Refining a minibinder against a DUF2249 protein

The target, a DUF2249 domain-containing protein from Burkholderiaceae: MSTIAISPAVIVVDVGTVDPRERHSMVFDTFAGLAPGQALELVSDHNPEPLLEEFVAELPDGFWWRREKGHLNLWRVLIGKPATALD

The starting 64-residue minibinder: SSEEEEEEERREMKRELLEIIIELQNILWDLVEENPGDPEIRAMAKAIFEITKELLEIIRELFN

Modelled complex:
Amino acid sequence: MSTIAISPAVIVVDVGTVDPRERHSMVFDTFAGLAPGQALELVSDHNPEPLLEEFVAELPDGFWWRREKGHLNLWRVLIGKPATALD
Amino acid sequence: SSEEEEEEERREMKRELLEIIIELQNILWDLVEENPGDPEIRAMAKAIFEITKELLEIIRELFN
Repeated sequence: MSTIAISPAVIVVDVGTVDPRERHSMVFDTFAGLAPGQALELVSDHNPEPLLEEFVAELPDGFWWRREKGHLNLWRVLIGKPATALD
Repeated sequence: SSEEEEEEERREMKRELLEIIIELQNILWDLVEENPGDPEIRAMAKAIFEITKELLEIIRELFN
């Protein structure tokens, strides 16, 4: 592992080949491993709206969620961990 | 059928509401990050963030 947390990095999470029952937990696990200010890019063949609802419900410290331009039947979303805590 | 059209309209309304709330949260995070160390801005953002969480729960229940 050579990624330095002080630089913004985008970790790509492509769930197209992942068992649907494991997709949400994989994205949550990846998000949990992000350093403050880092982001992951979700690439999905399913509408990510249910995942968004879970993020809102489960992540009290907040997150960024920005939809990117995609192709037919392909969703791309940037999901980021805020750099500043709201405590 | 008109039932399918009504269901599509409900899903679109839910999607539009989620987008508005997420856009507000992004604006709040931008404000916090532009003013690091300002406790009043953080307190305001936290209060509004809690309100948006409650709104999202209401949306989940309304369209469930």

Two binder helices face a site formed by a target helix (Glu49 to Ala57), a strand (Trp64 to Arg67) and loops (Pro60 to Phe63, Pro82 to Asp87). All structures and binding changes here are computed, not measured.

Replacements are always in the binder. Each variant is compared with the baseline, the best design so far, and its replacements are dropped unless it becomes the new baseline.

Do glutamine in place of Glu33 and valine in place of Phe49 give the target a stronger partner?

Result: No, an equivalent one is predicted. Binder Glu33 originally hydrogen-bonds to the backbone of target Ala83, and binder Phe49 grazes target Gly62. Neither seems essential here, though the variant's pose is uncertain.

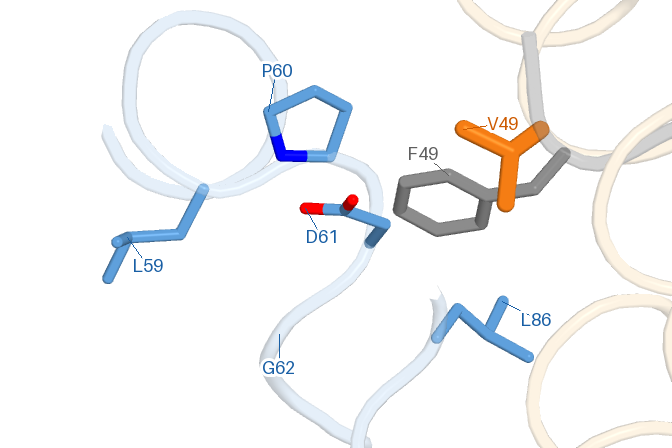
Valine (orange) in place of Phe49 (gray), with target residues including Pro60 and Gly62 (blue). Dashes in these pictures mark polar contacts in a single prediction; the text follows the consensus of the predictions, so the two can differ.

What is the expected affinity change with glycine in place of Trp29 and isoleucine in place of Lys53?

Result: A predicted decrease. The variant cannot be placed reliably, but losing the tryptophan is the likelier cause: its ring lies against target Asp61, Gly62, Trp64, Pro82 and Leu86, whereas the lysine only brushes the site.

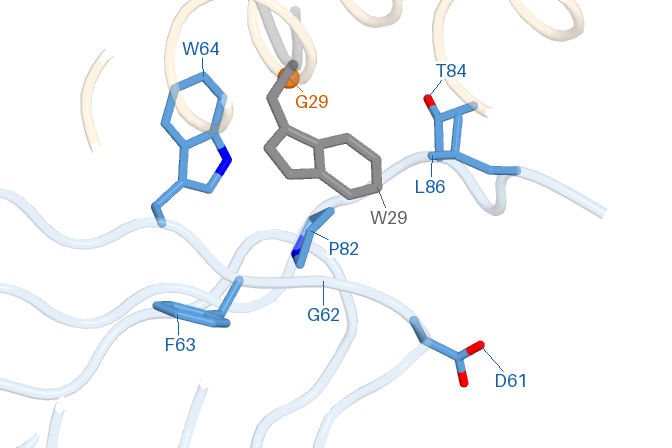
Glycine in place of Trp29, overlaid on the baseline pose near target Trp64 and Pro82.

With lysine in place of Glu33 and isoleucine in place of Leu56, does the binder become less sticky?

Result: No, it is modelled as about equally sticky. Binder position 33 seems to tolerate charge reversal, and isoleucine may preserve the leucine's contact with target Val56, though no dependable pose confirms this.

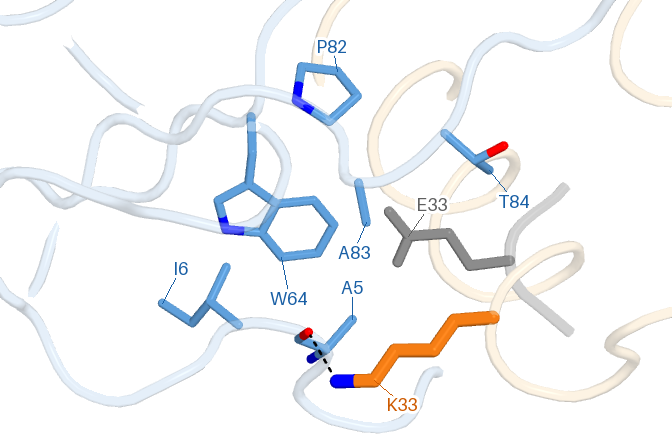
Lysine in place of Glu33, near target Pro82, Ala83 and Thr84.

Could glutamate in place of Arg15 and valine in place of Ile22 give a tighter hold?

Result: Yes, a tighter hold is predicted, and this becomes the baseline. The smaller valine still meets target Leu52 and Trp65, while binder Lys53 settles against target Pro60. The glutamate packs against target Glu49, which the arginine only skimmed, despite their like charges. These contacts do not clearly explain the gain.

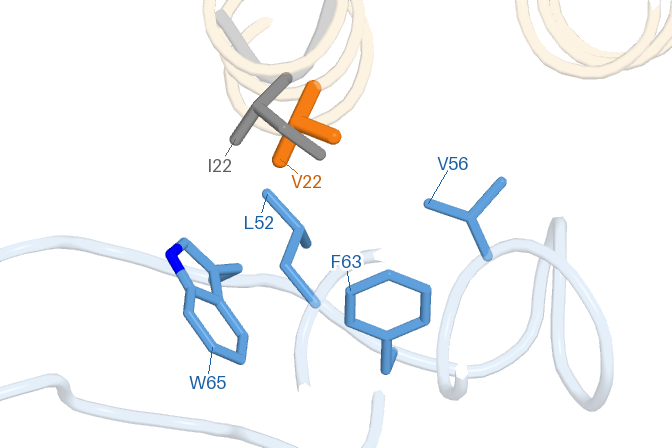
Valine in place of Ile22, near target Leu52 and Trp65.

Where does the variant with aspartate in place of Asn26 and glycine in place of Asp30 land relative to the baseline?

Result: Below it in predicted binding. The new aspartate takes over the salt bridge to target Arg66 from binder position 30, but loses the asparagine's hydrogen bond to the backbone of target Trp65. Flexible glycine may also destabilize the helix.

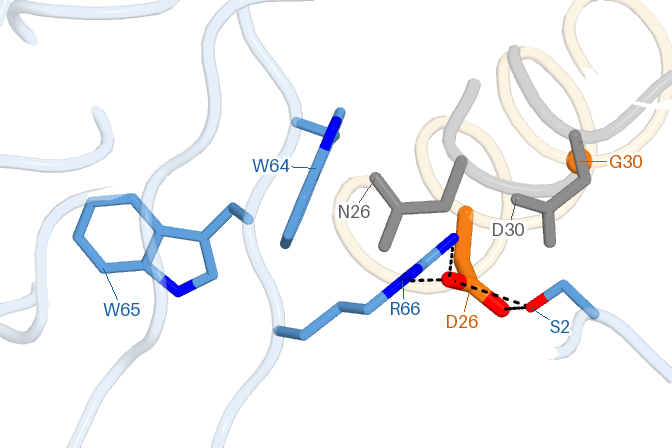
Aspartate in place of Asn26 and glycine in place of Asp30, near target Trp65 and Arg66.

Is the binder worse with arginine in place of Lys14 and aspartate in place of Asn26?

Result: Yes, it is predicted to bind worse. The salt bridge from binder position 14 moves from target Glu53 to Glu49. Aspartate again trades the backbone bond for a bridge to target Arg66, suggesting that the asparagine's bond is worth more, though neither variant isolates it.

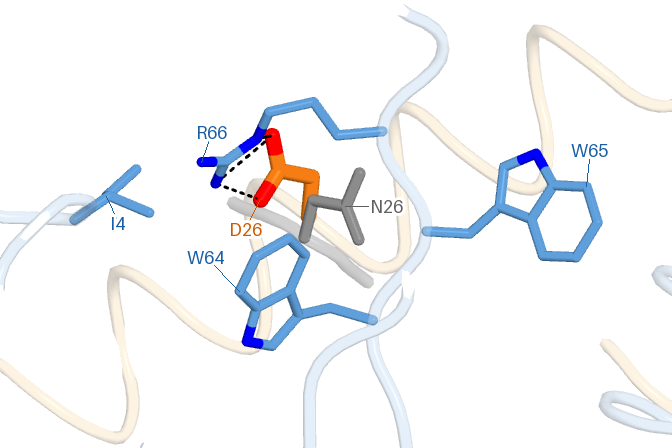
Aspartate in place of Asn26, near target Trp64, Trp65 and Arg66.

Do aspartate in place of Glu19 and isoleucine in place of Gln25 make a stronger partner?

Result: Yes, a far stronger one is predicted, and it becomes the baseline. Where glutamine hardly reached target Pro60, isoleucine rests on target Phe63. The shorter aspartate no longer sits near the like charge of target Glu49. Both added nonpolar burial and reduced repulsion plausibly help.

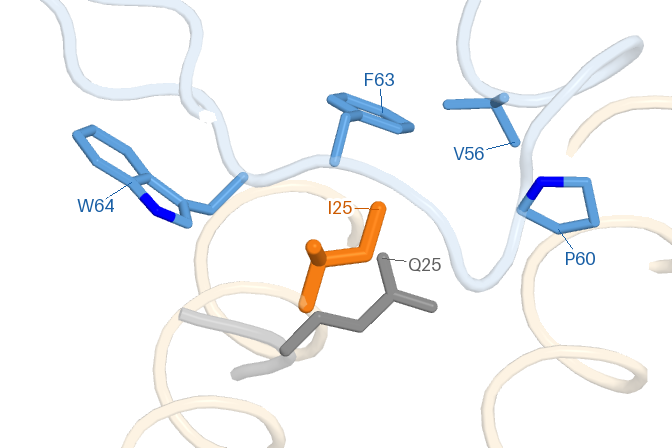
Isoleucine in place of Gln25, near target Pro60 and Phe63.

How is affinity expected to change with phenylalanine in place of Trp29 and valine in place of Lys46?

Result: It is expected to fall. Phenylalanine keeps contact with target Pro82 and Leu86 but lacks the ring NH that lets tryptophan bond to the backbone of target Phe63, a likely cost. Valine touches target Leu86, as the lysine did.

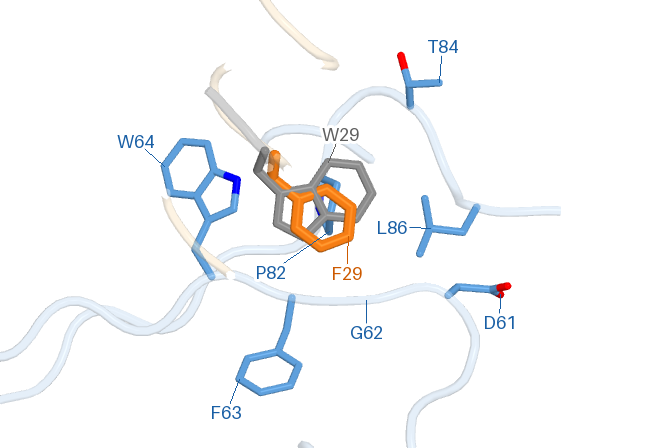
Phenylalanine in place of Trp29, near target Phe63, Pro82 and Leu86.

Does the binder lose stickiness with tyrosine in place of Phe49 and arginine in place of Lys53?

Result: Yes, it is computed to be less sticky. The old side chains packed around target Pro60, and the new ones add hydrogen bonds to the target backbone, tyrosine at Leu59 and arginine at Val56 and Ala57. Packing lost by binder Leu18, Trp29 and Val32 may outweigh those bonds.

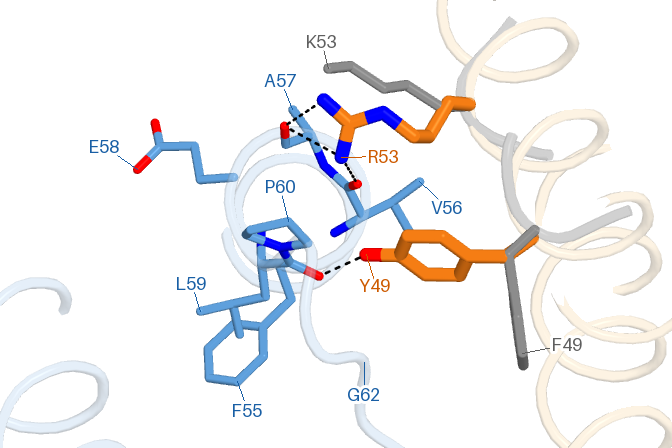
Tyrosine in place of Phe49 and arginine in place of Lys53, near target Val56 to Pro60.

Could proline in place of Arg42 and phenylalanine in place of Leu56 tighten the hold?

Result: No, the predicted hold is far looser. Proline gives up the arginine's backbone bond to target Ala85 and its contact with target Leu86, and may distort the helix. Phenylalanine reaches target Leu52 but leaves target Ala57, so it could also contribute.

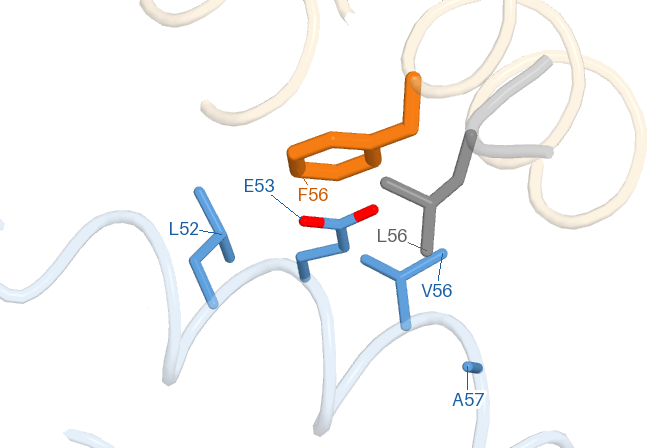
Phenylalanine in place of Leu56, near target Leu52, Glu53 and Val56.

Where do tryptophan in place of Ile25 and phenylalanine in place of Asn26 put the binder?

Result: Below the baseline in modelled binding. Tryptophan keeps the isoleucine's contact with target Phe63 and adds target Val56 and Pro60. Phenylalanine lies against target Trp64 and Arg66 but cannot hydrogen-bond to the strand. Extra bulk apparently fails to repay that bond and the salt bridge from binder Lys14 to target Glu53, which also goes.

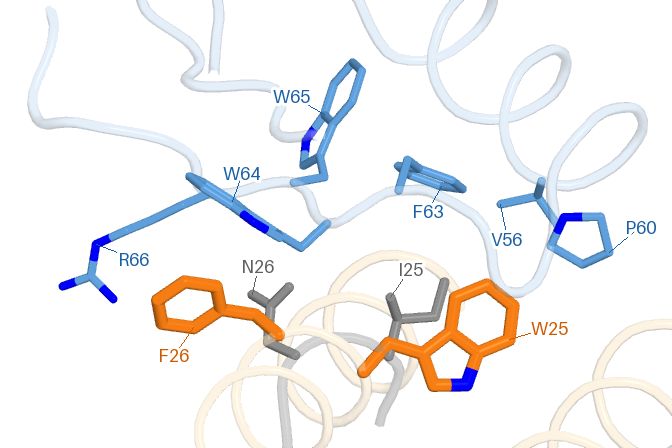
Tryptophan in place of Ile25 and phenylalanine in place of Asn26, near target Phe63 to Arg66.

Is binding worse with arginine in place of Ile25 and leucine in place of Lys53?

Result: Yes, far worse by prediction. Arginine bonds to the backbone of target Pro60 but abandons target Phe63, suggesting that this spot prefers a nonpolar side chain. Leucine retains the lysine's contact with target Pro60 but not Ala57.

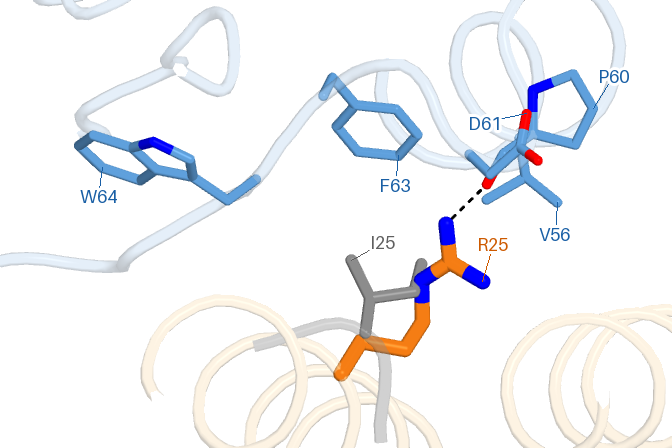
Arginine in place of Ile25, near target Pro60 and Phe63.

Does the target gain a stronger partner with glutamine in place of Ile25 and alanine in place of Glu33?

Result: No, a much weaker one is predicted. Contact with target Phe63 and the bond to target Ala83 both disappear. Since earlier variants tolerated replacements at binder position 33, the missing isoleucine is the likelier cause.

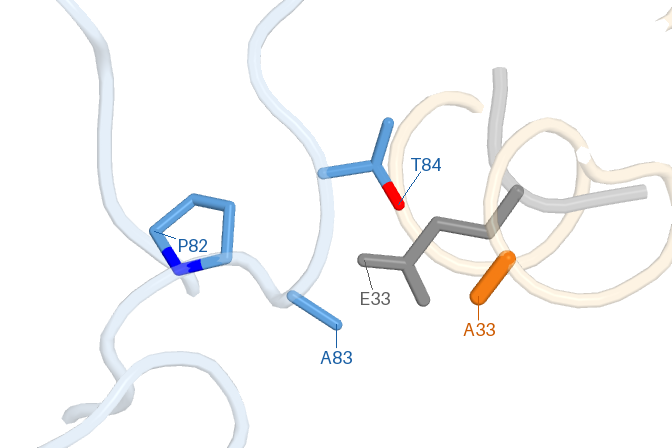
Alanine in place of Glu33, near target Pro82, Ala83 and Thr84.

What affinity change is expected from histidine in place of Glu15 and tyrosine in place of Trp29?

Result: A large predicted decrease, although histidine gains a hydrogen bond to target Glu49. Tyrosine bonds to the target backbone at Asp61 instead of Phe63. As with phenylalanine, the smaller ring may be unable to match tryptophan's fit.

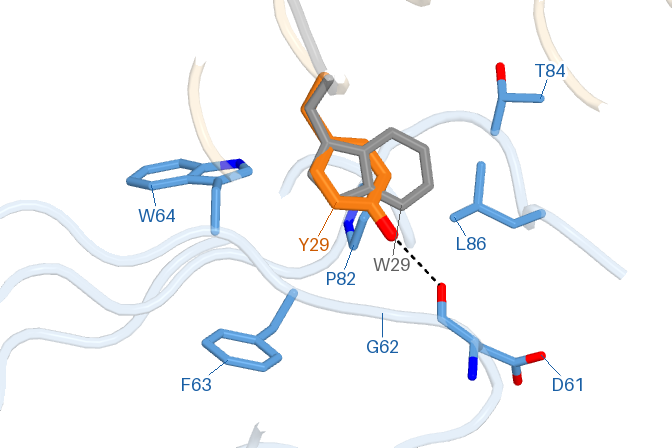
Tyrosine in place of Trp29, near target Asp61, Phe63 and Pro82.

Is the binder less sticky with isoleucine in place of Thr52 and histidine in place of Leu56?

Result: Yes, less sticky as modelled. Threonine only grazed target Val56, and isoleucine makes no lasting contact. Histidine loses the leucine's contact with target Glu53, whose salt bridge to binder Arg60 also breaks. A polar ring may suit this patch poorly.

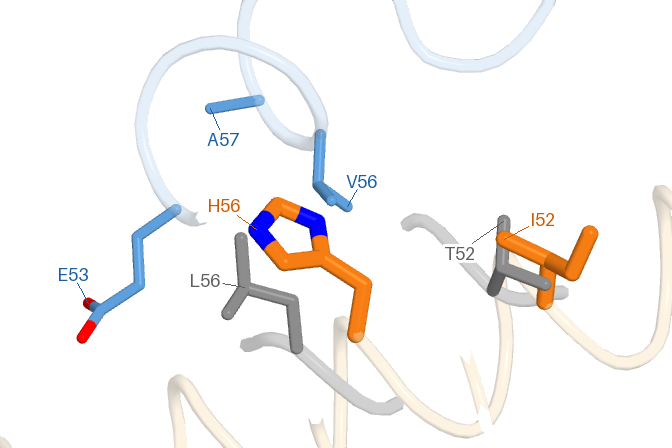
Histidine in place of Leu56 and isoleucine in place of Thr52, near target Glu53, Val56 and Ala57.

Could aspartate in place of Val32 and tyrosine in place of Phe49 give a firmer grip?

Result: No, a far looser one is predicted. Aspartate forfeits the valine's packing against target Thr84 and Leu86, where a charge is probably unwelcome. Tyrosine again bonds to the backbone of target Leu59, but its own effect cannot be separated.

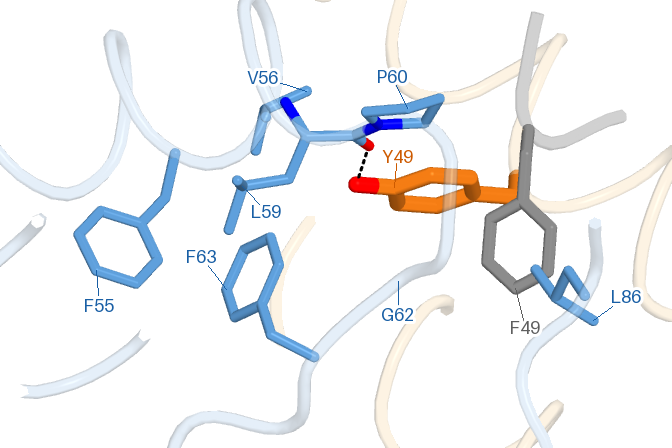
Tyrosine in place of Phe49, near target Leu59, Pro60 and Phe63.

Where does the variant with valine in place of Leu18 and glutamate in place of Arg42 land?

Result: Far below the baseline in predicted binding, with no trustworthy pose. Valine may be too short to reach target Glu49 and Glu53 as leucine does. Glutamate probably loses the arginine's bond to target Ala85 and may repel target Asp87.

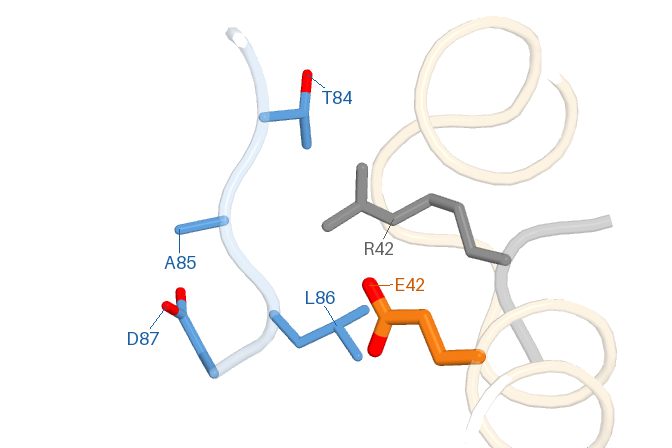
Glutamate in place of Arg42, near target Ala85, Leu86 and Asp87.

Do arginine in place of Leu18 and isoleucine in place of Val22 make a worse binder?

Result: Yes, it is computed to bind worse. Arginine adds salt bridges to the leucine's partners, target Glu49 and Glu53, but binder Lys14 loses its own, perhaps through competition. Isoleucine meets the same residues as valine, so the contacts leave the cause unresolved.

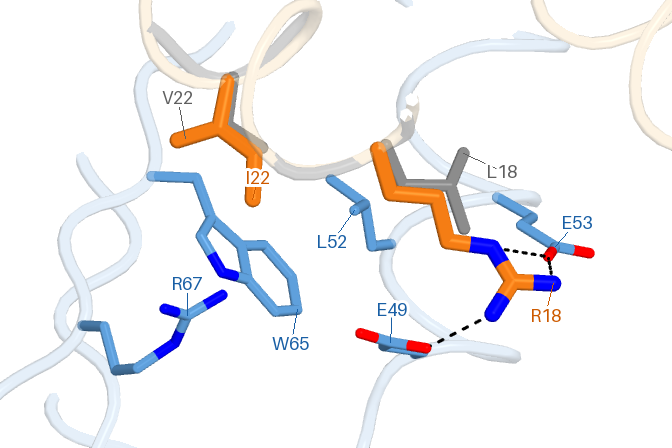
Arginine in place of Leu18 and isoleucine in place of Val22, near target Glu49, Glu53 and Trp65.

Do isoleucine in place of Leu24 and lysine in place of Glu54 give the target a stronger partner?

Result: Yes, a stronger one is predicted, and it becomes the baseline. Neither position touches the target consistently, before or after. Binder Lys53 gains a bond to the backbone of target Ala57. The effect may be indirect, through helix packing or a less negative binder facing an acidic site.

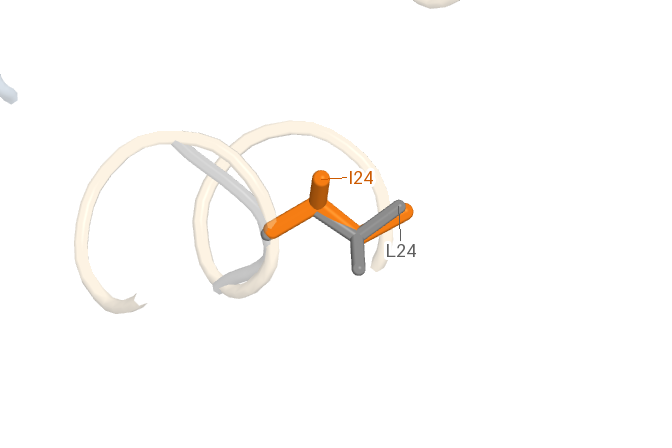
Isoleucine in place of Leu24, with no target residue close enough to draw.

This last variant is the best overall, with a confidently modelled interface and far better predicted binding than the start. It carries the new binder residues Glu15, Asp19, Val22, Ile24, Ile25 and Lys54.

Its sequence: SSEEEEEEERREMKEELLDIIVEIINILWDLVEENPGDPEIRAMAKAIFEITKKLLEIIRELFN

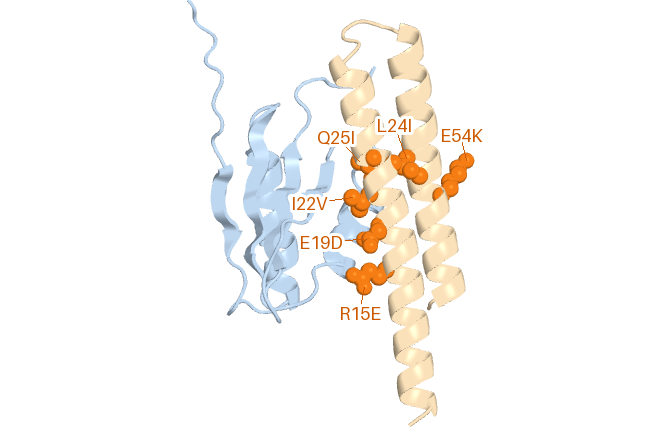
The final complex, with the target pale blue, the binder pale orange and side chains that differ from the start as orange spheres.

Because replacements came in pairs, preferences at single positions are inferences. On the binder's first helix, the predictions favor isoleucine at 25 against target Phe63, asparagine at 26 bonding to the target strand, and tryptophan at 29 supplying both broad packing and a backbone bond. Aliphatic binder residues Leu18, Val22 and Val32 flank this core. On the second helix, they favor binder Arg42 beside target Ala85 to Asp87, binder Phe49 and Lys53 around target Pro60, and binder Leu56 against target Val56. Positive binder Lys14 and Arg60 complement target Glu53, while binder position 33 appears more forgiving.

The predictions disfavor polar side chains at binder positions 25, 32 and 56, smaller residues at 29, and proline or an acid at 42. Variants that gain salt bridges or hydrogen bonds at the expense of the core contacts are predicted to bind worse.